Client: My target is the anti-sigma F factor from Spirochaetota: MRKILIDDAHELFRKDGMNYIELASDYRQIRYYTLLLIKHSRPRSDERLLLEQQVSEIIKNAVKHGNNCDPEKLVRVWYRFTDSEARMIVTDEGLGFADLEKWNIFNEKREGYINKGDYESLMHYASWRTAKSDKFDGGNALFAAVEYWTRGVVFSGKRNTIAVGKSFYEDVMNSEDDV

The starting design is a 75-residue minibinder: VDYSIFEAKNISEKIEKKLRKEVEKVNEELDDDDDDDDDDIHYVLYRQLNPDGSKSVALVIFKGDKIIKTISELE

Co-folded model of the target and the binder:
């Protein structure tokens, strides 16, 4: 159900109408990079906090797990944050998320236990780990991301670029359908 | 302010010097406000793409979570 796609042709990679910046790979700046990116988005206060959290996790993954905090490496961001939508494309200079297919299989099992209310089994799926989890542990942030980014979470073929999107008015549009 | 990005990104010394001057002016203005030292001033350097395809180096200055000034210099 909630699955991460690998698709270079996905609509979320369209950059038309987006702003572009280049950031240093400085993990101390992640909060302020996030605030800079979303400065013109004014959703409700509880939505704003979730947006800050979800944007910061994507930037953090690019800086820390993608670029290994290397000052010679850039994080490149295309973005559009308004009162009605959030869109972001983030590219790092790393080798990409190598275990993404395994992550999707792991998350499918995790979602199955959540849907059944089997919380004893879910304990074995609470945290994503691999043999190299200290180097590739950025996958834990993706559990919340696939739930939050309702327009999708998509990786490039090289898996060093992530595209995400969300419409803030989706629930309102669904309610109007009942009229 | 961490100016090390200037060397890593080949940002000219002219731009760095101008941005340092602007930071000093902001610091002097904040001292005149009689604010206590609890206010958290934070600087973010980044490079942006302008609509005409050129690039600028920008410095954004936060006081707490609010942006109080943005300085940009054409590369």
């Amino acid at each position: 159900m909630r699955k991460i796609l690998i698709d270079d042709a996905h609509e979320l990679f369209r950059k038309d109408g987006m702003n572009y910046i280049e950031l240093a790979s400085d993990y101390r700046q992640i909060r302020y990079y996030t605030l800079l990116l979303i400065k013109h988005s004014r959703p409700r206060s509880d939505e704003r906090l979730l947006l800050e959290q979800q944007v910061s996790e994507i930037i953090k993954n690019a800086v820390k797990h993608g670029n290994n905090c290397d000052p010679e490496k850039l994080v490149r961001v295309w973005y559009r944050f308004t009162d009605s939508e959030a869109r972001m494309i983030v590219t790092d200079e790393g080798l990409g998320f190598a275990d993404l297919e395994k992550w999707n299989i792991f998350n499918e099992k995790r979602e199955g236990y959540i849907n059944k209310g089997d919380y004893e089994s879910l304990m074995h799926y609470a945290s994503w780990r691999t043999a190299k989890s200290d180097k590739f542990d950025g996958g834990n942030a993706l559990f919340a991301a696939v739930e939050y980014w309702t327009r999708g979470v998509v990786f490039s073929g090289k898996r060093n670029t992530i595209a995400v999107g969300k419409s803030f008015y989706e629930d309102v549009m669904n309610s109007e359908d009942d009229v | 302010v961490d100016y090390s990005i200037f060397e890593a990104k080949n940002i000219s010394e002219k731009i760095e010097k101008k941005l340092r001057k602007e930071v000093e002016k902001v610091n002097e203005e904040l001292d005149d406000d009689d604010d206590d030292d609890d206010d958290d001033i934070h600087y973010v350097l980044y490079r942006q793409l302008n609509p005409d395809g050129s690039k600028s180096v920008a410095l954004v200055i936060f006081k707490g979570d609010k942006i109080i000034k943005t300085i940009s210099e054409l590369e």

Where does it sit?

Consultant: The binder's first strand pairs with a target strand at Tyr20 and Glu22. Alongside, binder Val44, Tyr46 and Phe62 cover a largely hydrophobic patch formed by target Ile21 and the helix bearing Tyr32, Tyr33, Leu35 and Leu36. Binder Arg47 and Lys55 form salt bridges with target Glu22, and binder Asp65 with target Arg31. However believable, these structures and all binding outcomes are computed, not measured.

Client: What does Val44→Glu + Ile67→Leu do to the binder?

Consultant: Predicted binding is greatly reduced, so the starting design stays. Val44 rests against target Tyr32 and Tyr33, whereas glutamate finds no stable partner. The binder adopts another pose, with its residue 67 moving from target Lys39 to Phe143 and Ala144. A charge on the hydrophobic face is a likely cause, though the substitutions aren't separated.

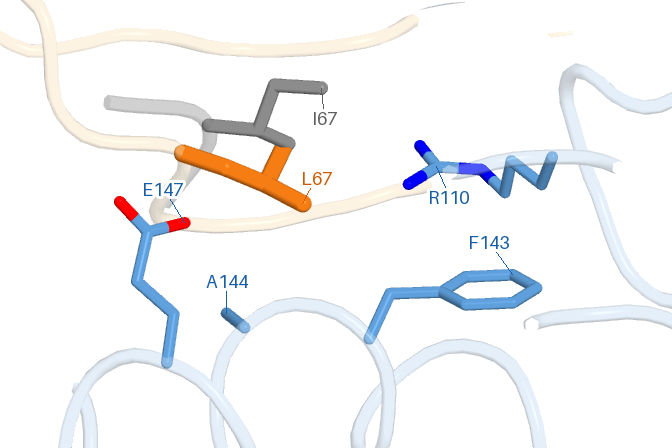
Ile67→Leu near target Arg110, Phe143, Ala144 and Glu147, with the old binder laid onto the new pose (old side chain gray, new orange, target blue). Only one of the repeated predictions is pictured each time, with dashes for its possible hydrogen bonds; some don't hold up in repeat predictions, and the text doesn't count them.

Client: And Asn27→Arg + Val60→Ser?

Consultant: This is a predicted gain and becomes the best design so far. The substituted residues don't explain it: binder position 27 has no lasting contact either way, and 60 only grazes target Leu36. Elsewhere, binder Ser4 gains a hydrogen bond to target Arg28, and binder Phe62 reaches Leu36. Binder Ile5 and Lys9 loosen their packing, and Arg47 loses its salt bridge.

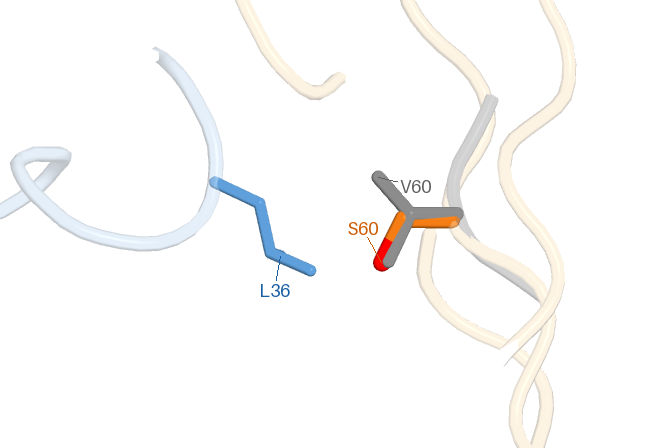
Val60→Ser beside target Leu36.

Client: Building on that, what about Asp33→Ser + Tyr43→Phe?

Consultant: Predicted binding is essentially unchanged, and the variant isn't kept. Binder position 33 engages nothing on the target. Hydrogen bonds from the backbone of binder residue 43 to target Gln29 and from binder Ser4 to target Arg28 disappear, suggesting that neither is critical.

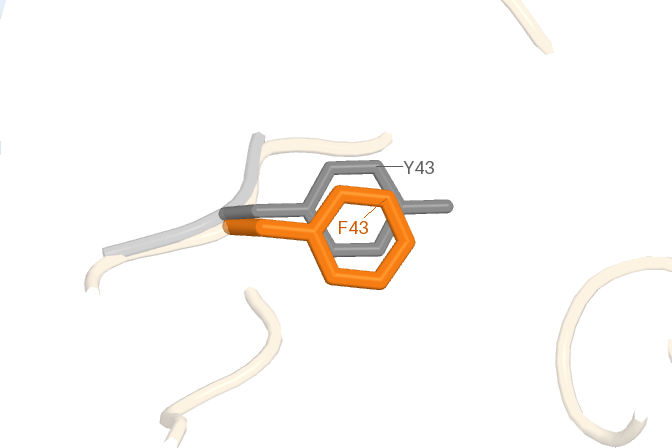
Tyr43→Phe, with no target residue near enough to draw.

Client: Leu45→Tyr + Gln48→Trp?

Consultant: The pair is predicted to be harmful and is dropped. Before and after, binder residue 45 only brushes target Tyr33, and 48 skims target Tyr20 and Ile21. The larger rings add no packing, but the contacts don't explain the loss.

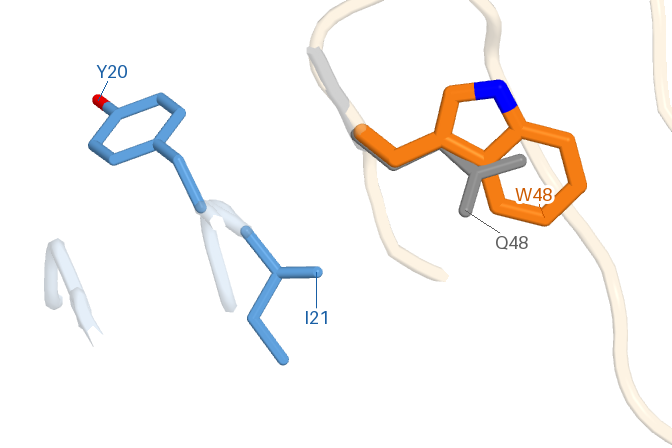
Gln48→Trp beside target Tyr20 and Ile21.

Client: How does Lys9→Arg + Val44→Phe fare?

Consultant: It gives a large predicted loss and is discarded. Beforehand, binder Lys9 lies loosely near target Ala24 and Leu74, while Val44 fits against the two target tyrosines. Afterwards, the binder cannot be placed reliably. Phenylalanine may be too bulky for valine's space, though this pair alone can't establish that.

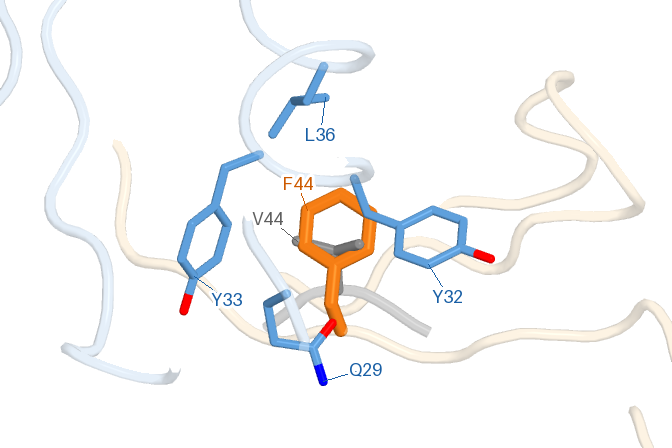
Val44→Phe with target Gln29, Tyr32, Tyr33 and Leu36.

Client: What about Lys55→Thr + Asp65→Asn?

Consultant: These are predicted to be harmless, but aren't carried forward. Threonine gives up the salt bridge to target Glu22 while binder Arg47 regains its own, perhaps compensating. Asparagine stays against target Leu35 and replaces the salt bridge to target Arg31 with a hydrogen bond, so a charge seems optional there. Binder Ser4 loses its hydrogen bond.

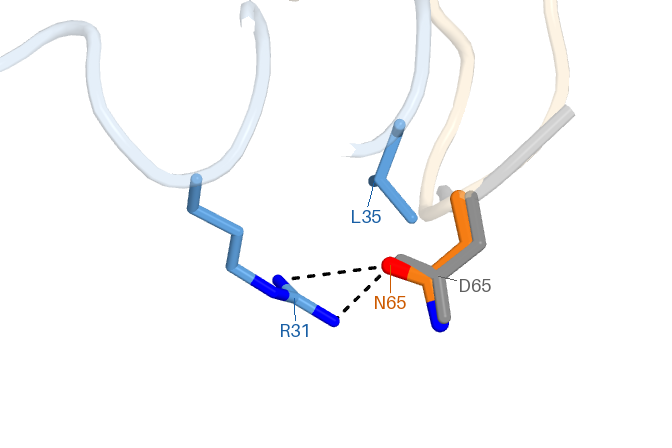
Asp65→Asn beside target Arg31 and Leu35.

Client: And Ala8→Leu + Val44→Glu?

Consultant: Predicted binding is sharply reduced, and the best design so far stands. Binder residue 8 trades a faint contact with target Pro71 for faint ones with Ala24 and Leu74. Binder Glu44 lies against target Gln29 and Tyr32 but leaves Tyr33, and binder Ser4 and Tyr43 lose their hydrogen bonds. Both Glu44 variants fare badly, suggesting that this aromatic patch can't repay the cost of stripping water from a carboxylate.

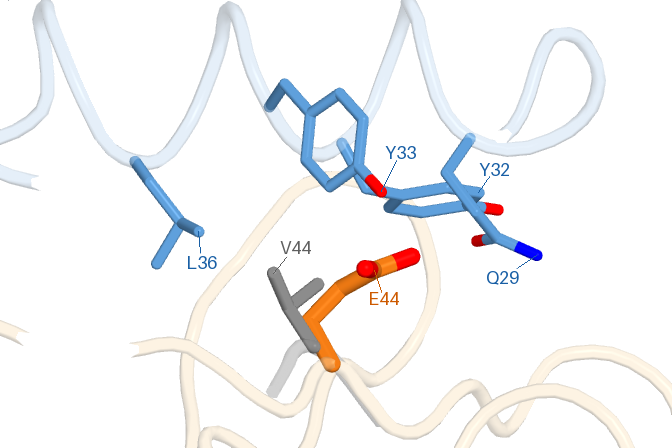
Val44→Glu with target Gln29, Tyr32, Tyr33 and Leu36.

Client: Leu45→Val + Glu73→Val?

Consultant: There is no clear predicted change, and neither is retained. Binder residue 45 still just skims target Tyr33, and binder residue 73 has no persistent partner in either form.

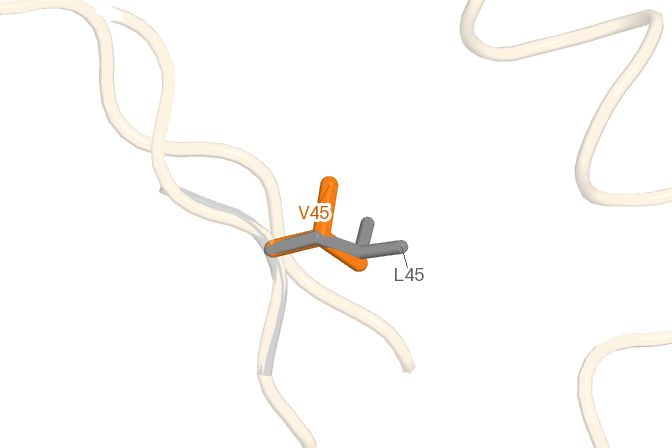
Leu45→Val, with no target residue within drawing range.

Client: What happens with Ala8→Leu + Lys9→Arg?

Consultant: Predicted binding is improved, making this the best design so far. Both old side chains make only glancing contacts. Now leucine settles onto target Ala24, while arginine lies along target Leu74, hydrogen-bonds to the backbone of Glu72 and forms a salt bridge with Glu93, despite the target's positive Arg76 nearby. Binder Arg47 also recovers its bridge to target Glu22.

Arginine's broad guanidinium group can engage several acceptors, which may help anchor this loop, but the credit belongs to the pair. Since each substitution also appears in a heavily penalized variant, those losses now point more firmly to binder position 44.

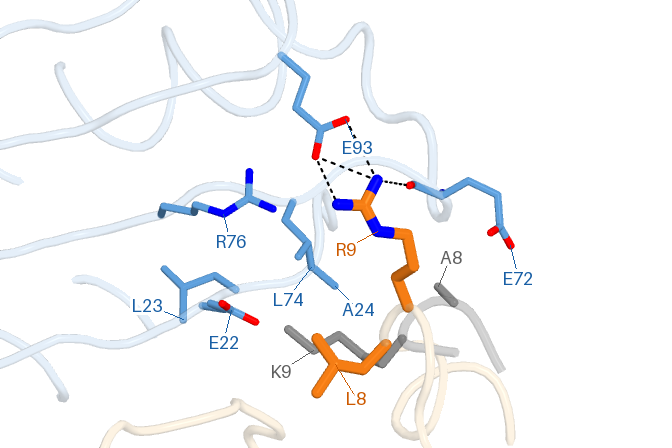
Ala8→Leu + Lys9→Arg near target Ala24, Glu72, Leu74, Arg76 and Glu93, with the old binder laid onto the new pose.

Client: From there, Asp31→Gly + Tyr43→Phe?

Consultant: Predicted binding stays about level, so the variant is set aside. Binder position 31 has no steady partner, and 43 keeps its backbone hydrogen bond to target Gln29, which needs no hydroxyl. Binder Glu7 gains contact with target Pro71, while binder Asp2 loses the salt bridge it has by now with target Arg28.

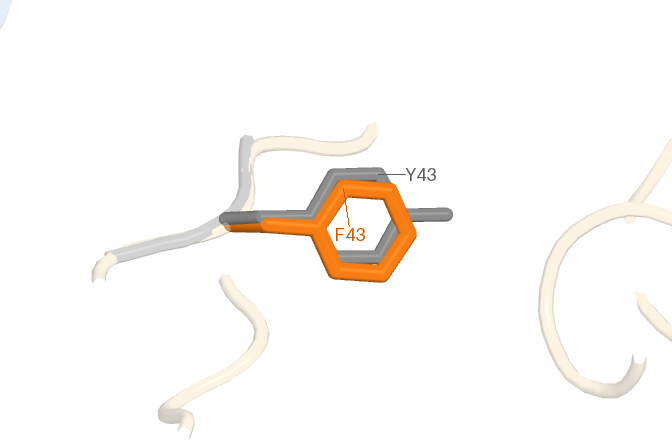
Tyr43→Phe, with no target residue close enough to show.

Client: How about Arg9→Phe + Tyr46→Lys?

Consultant: That is predicted to be very harmful and is rejected. No dependable pose emerges, so the explanation is inference. Phenylalanine cannot reproduce arginine's polar links to target Glu72 and Glu93, and lysine brings a charge where tyrosine covers target Ile21 and Leu36. Either or both could be responsible.

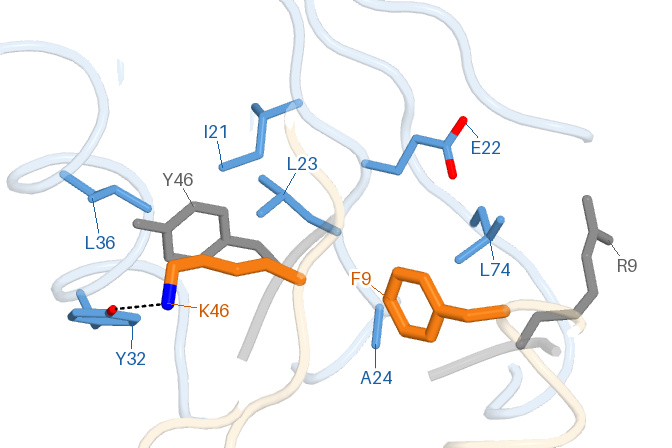
Arg9→Phe + Tyr46→Lys with target residues including Ile21, Ala24, Leu36 and Leu74.

Client: Tyr43→Phe + Tyr46→Phe?

Consultant: Predicted binding is about the same, and neither is adopted. Binder residue 43 keeps its backbone bond, and Phe46 covers target Ile21 and Leu36 as tyrosine does, although binder Asp2 loses its salt bridge. The ring appears sufficient at 46.

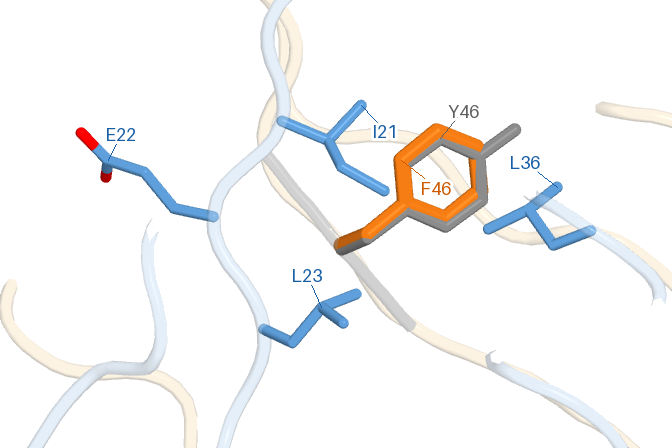
Tyr46→Phe with target Ile21, Glu22, Leu23 and Leu36.

Client: And Tyr46→Phe + Leu49→Glu?

Consultant: The prediction is neutral, leaving the best design so far in place. Binder Phe46 again preserves the ring's contacts. Glu49, like leucine, leans on target Tyr20 and pairs with its backbone. Strand pairing uses main-chain atoms, which probably explains the tolerance.

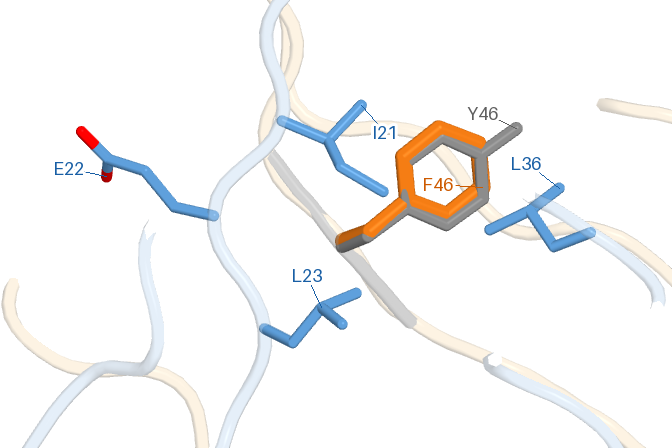
Tyr46→Phe near target Ile21, Glu22, Leu23 and Leu36.

Client: What does Leu8→Phe + Phe62→Tyr give?

Consultant: A predicted loss, so it isn't kept. Binder Phe8 spreads beyond target Ala24 onto Glu22, Leu23 and Leu74. Binder Tyr62 stays on target Tyr32 and Leu35, but exchanges packing against Leu36 for a hydrogen bond to its backbone. Extra contacts need not help: the larger residue may strain the loop, or the hydroxyl may suit the hydrophobic patch poorly.

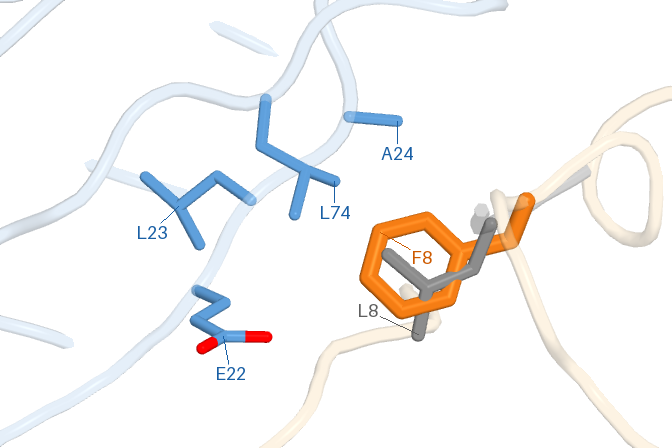
Leu8→Phe with target Glu22, Leu23, Ala24 and Leu74.

Client: Ile5→Val + Arg47→Asp?

Consultant: Predicted binding is reduced, and the variant is dropped. Binder residue 5 only grazes target Gln29 either way. Asp47 maintains backbone pairing with target Glu22, but replaces arginine's packing and salt bridge with two neighbouring negative charges, so repulsion is a plausible cause. Binder Asp2 and Ser4 also let go of target Arg28, and binder Leu8 shifts from target Ala24 to Asp26.

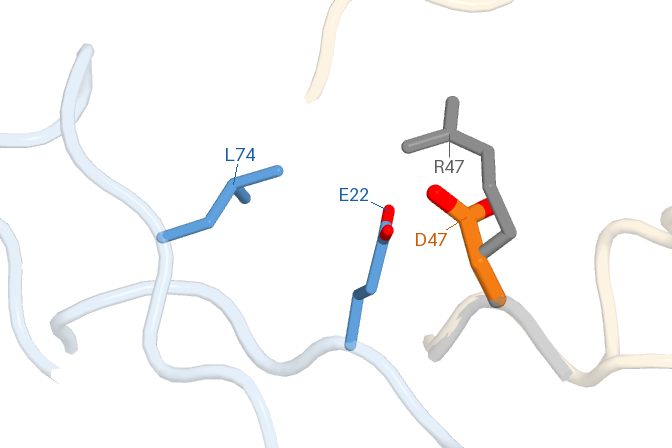
Arg47→Asp with target Glu22 and Leu74.

Client: Which design is best overall?

Consultant: The one carrying Ala8→Leu + Lys9→Arg + Asn27→Arg + Val60→Ser, with predicted binding greatly improved over the start: VDYSIFELRNISEKIEKKLRKEVEKVREELDDDDDDDDDDIHYVLYRQLNPDGSKSVALSIFKGDKIIKTISELE

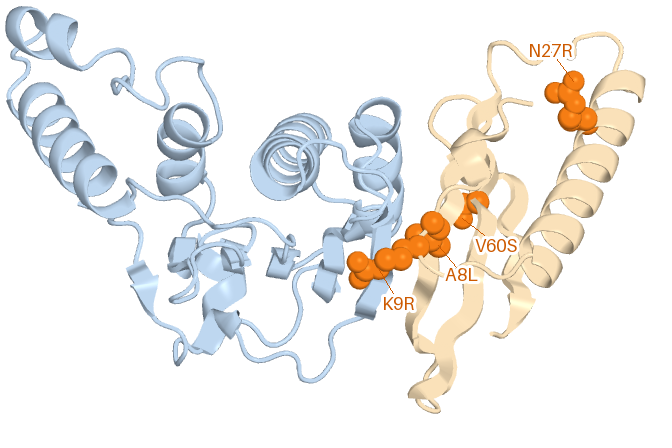
The final complex, with the target pale blue, the binder pale orange and side chains that differ from the start as orange spheres.

Client: So what does this target want from a binder?

Consultant: The predictions favor a strand paired with target Tyr20 and Glu22, beside a hydrophobic face covering target Ile21, Tyr32, Tyr33, Leu35 and Leu36. On the binder, that suggests compact, nonpolar valine at 44, tyrosine or phenylalanine at 46, and phenylalanine at 62. Around this core, they favor binder Arg47 opposite target Glu22, and binder Leu8 with Arg9 reaching target Ala24, Glu72, Leu74 and Glu93. Binder Arg27 and Ser60 are favored together, for unclear reasons, while positions 43, 49, 55 and 65 tolerate the substitutions tried.

The strongest warning is against glutamate or a bulky ring at binder position 44. On the evidence of pairs only, the predictions also disfavor binder Phe9 with Lys46, Val5 with Asp47, Phe8 with Tyr62, and Tyr45 with Trp48.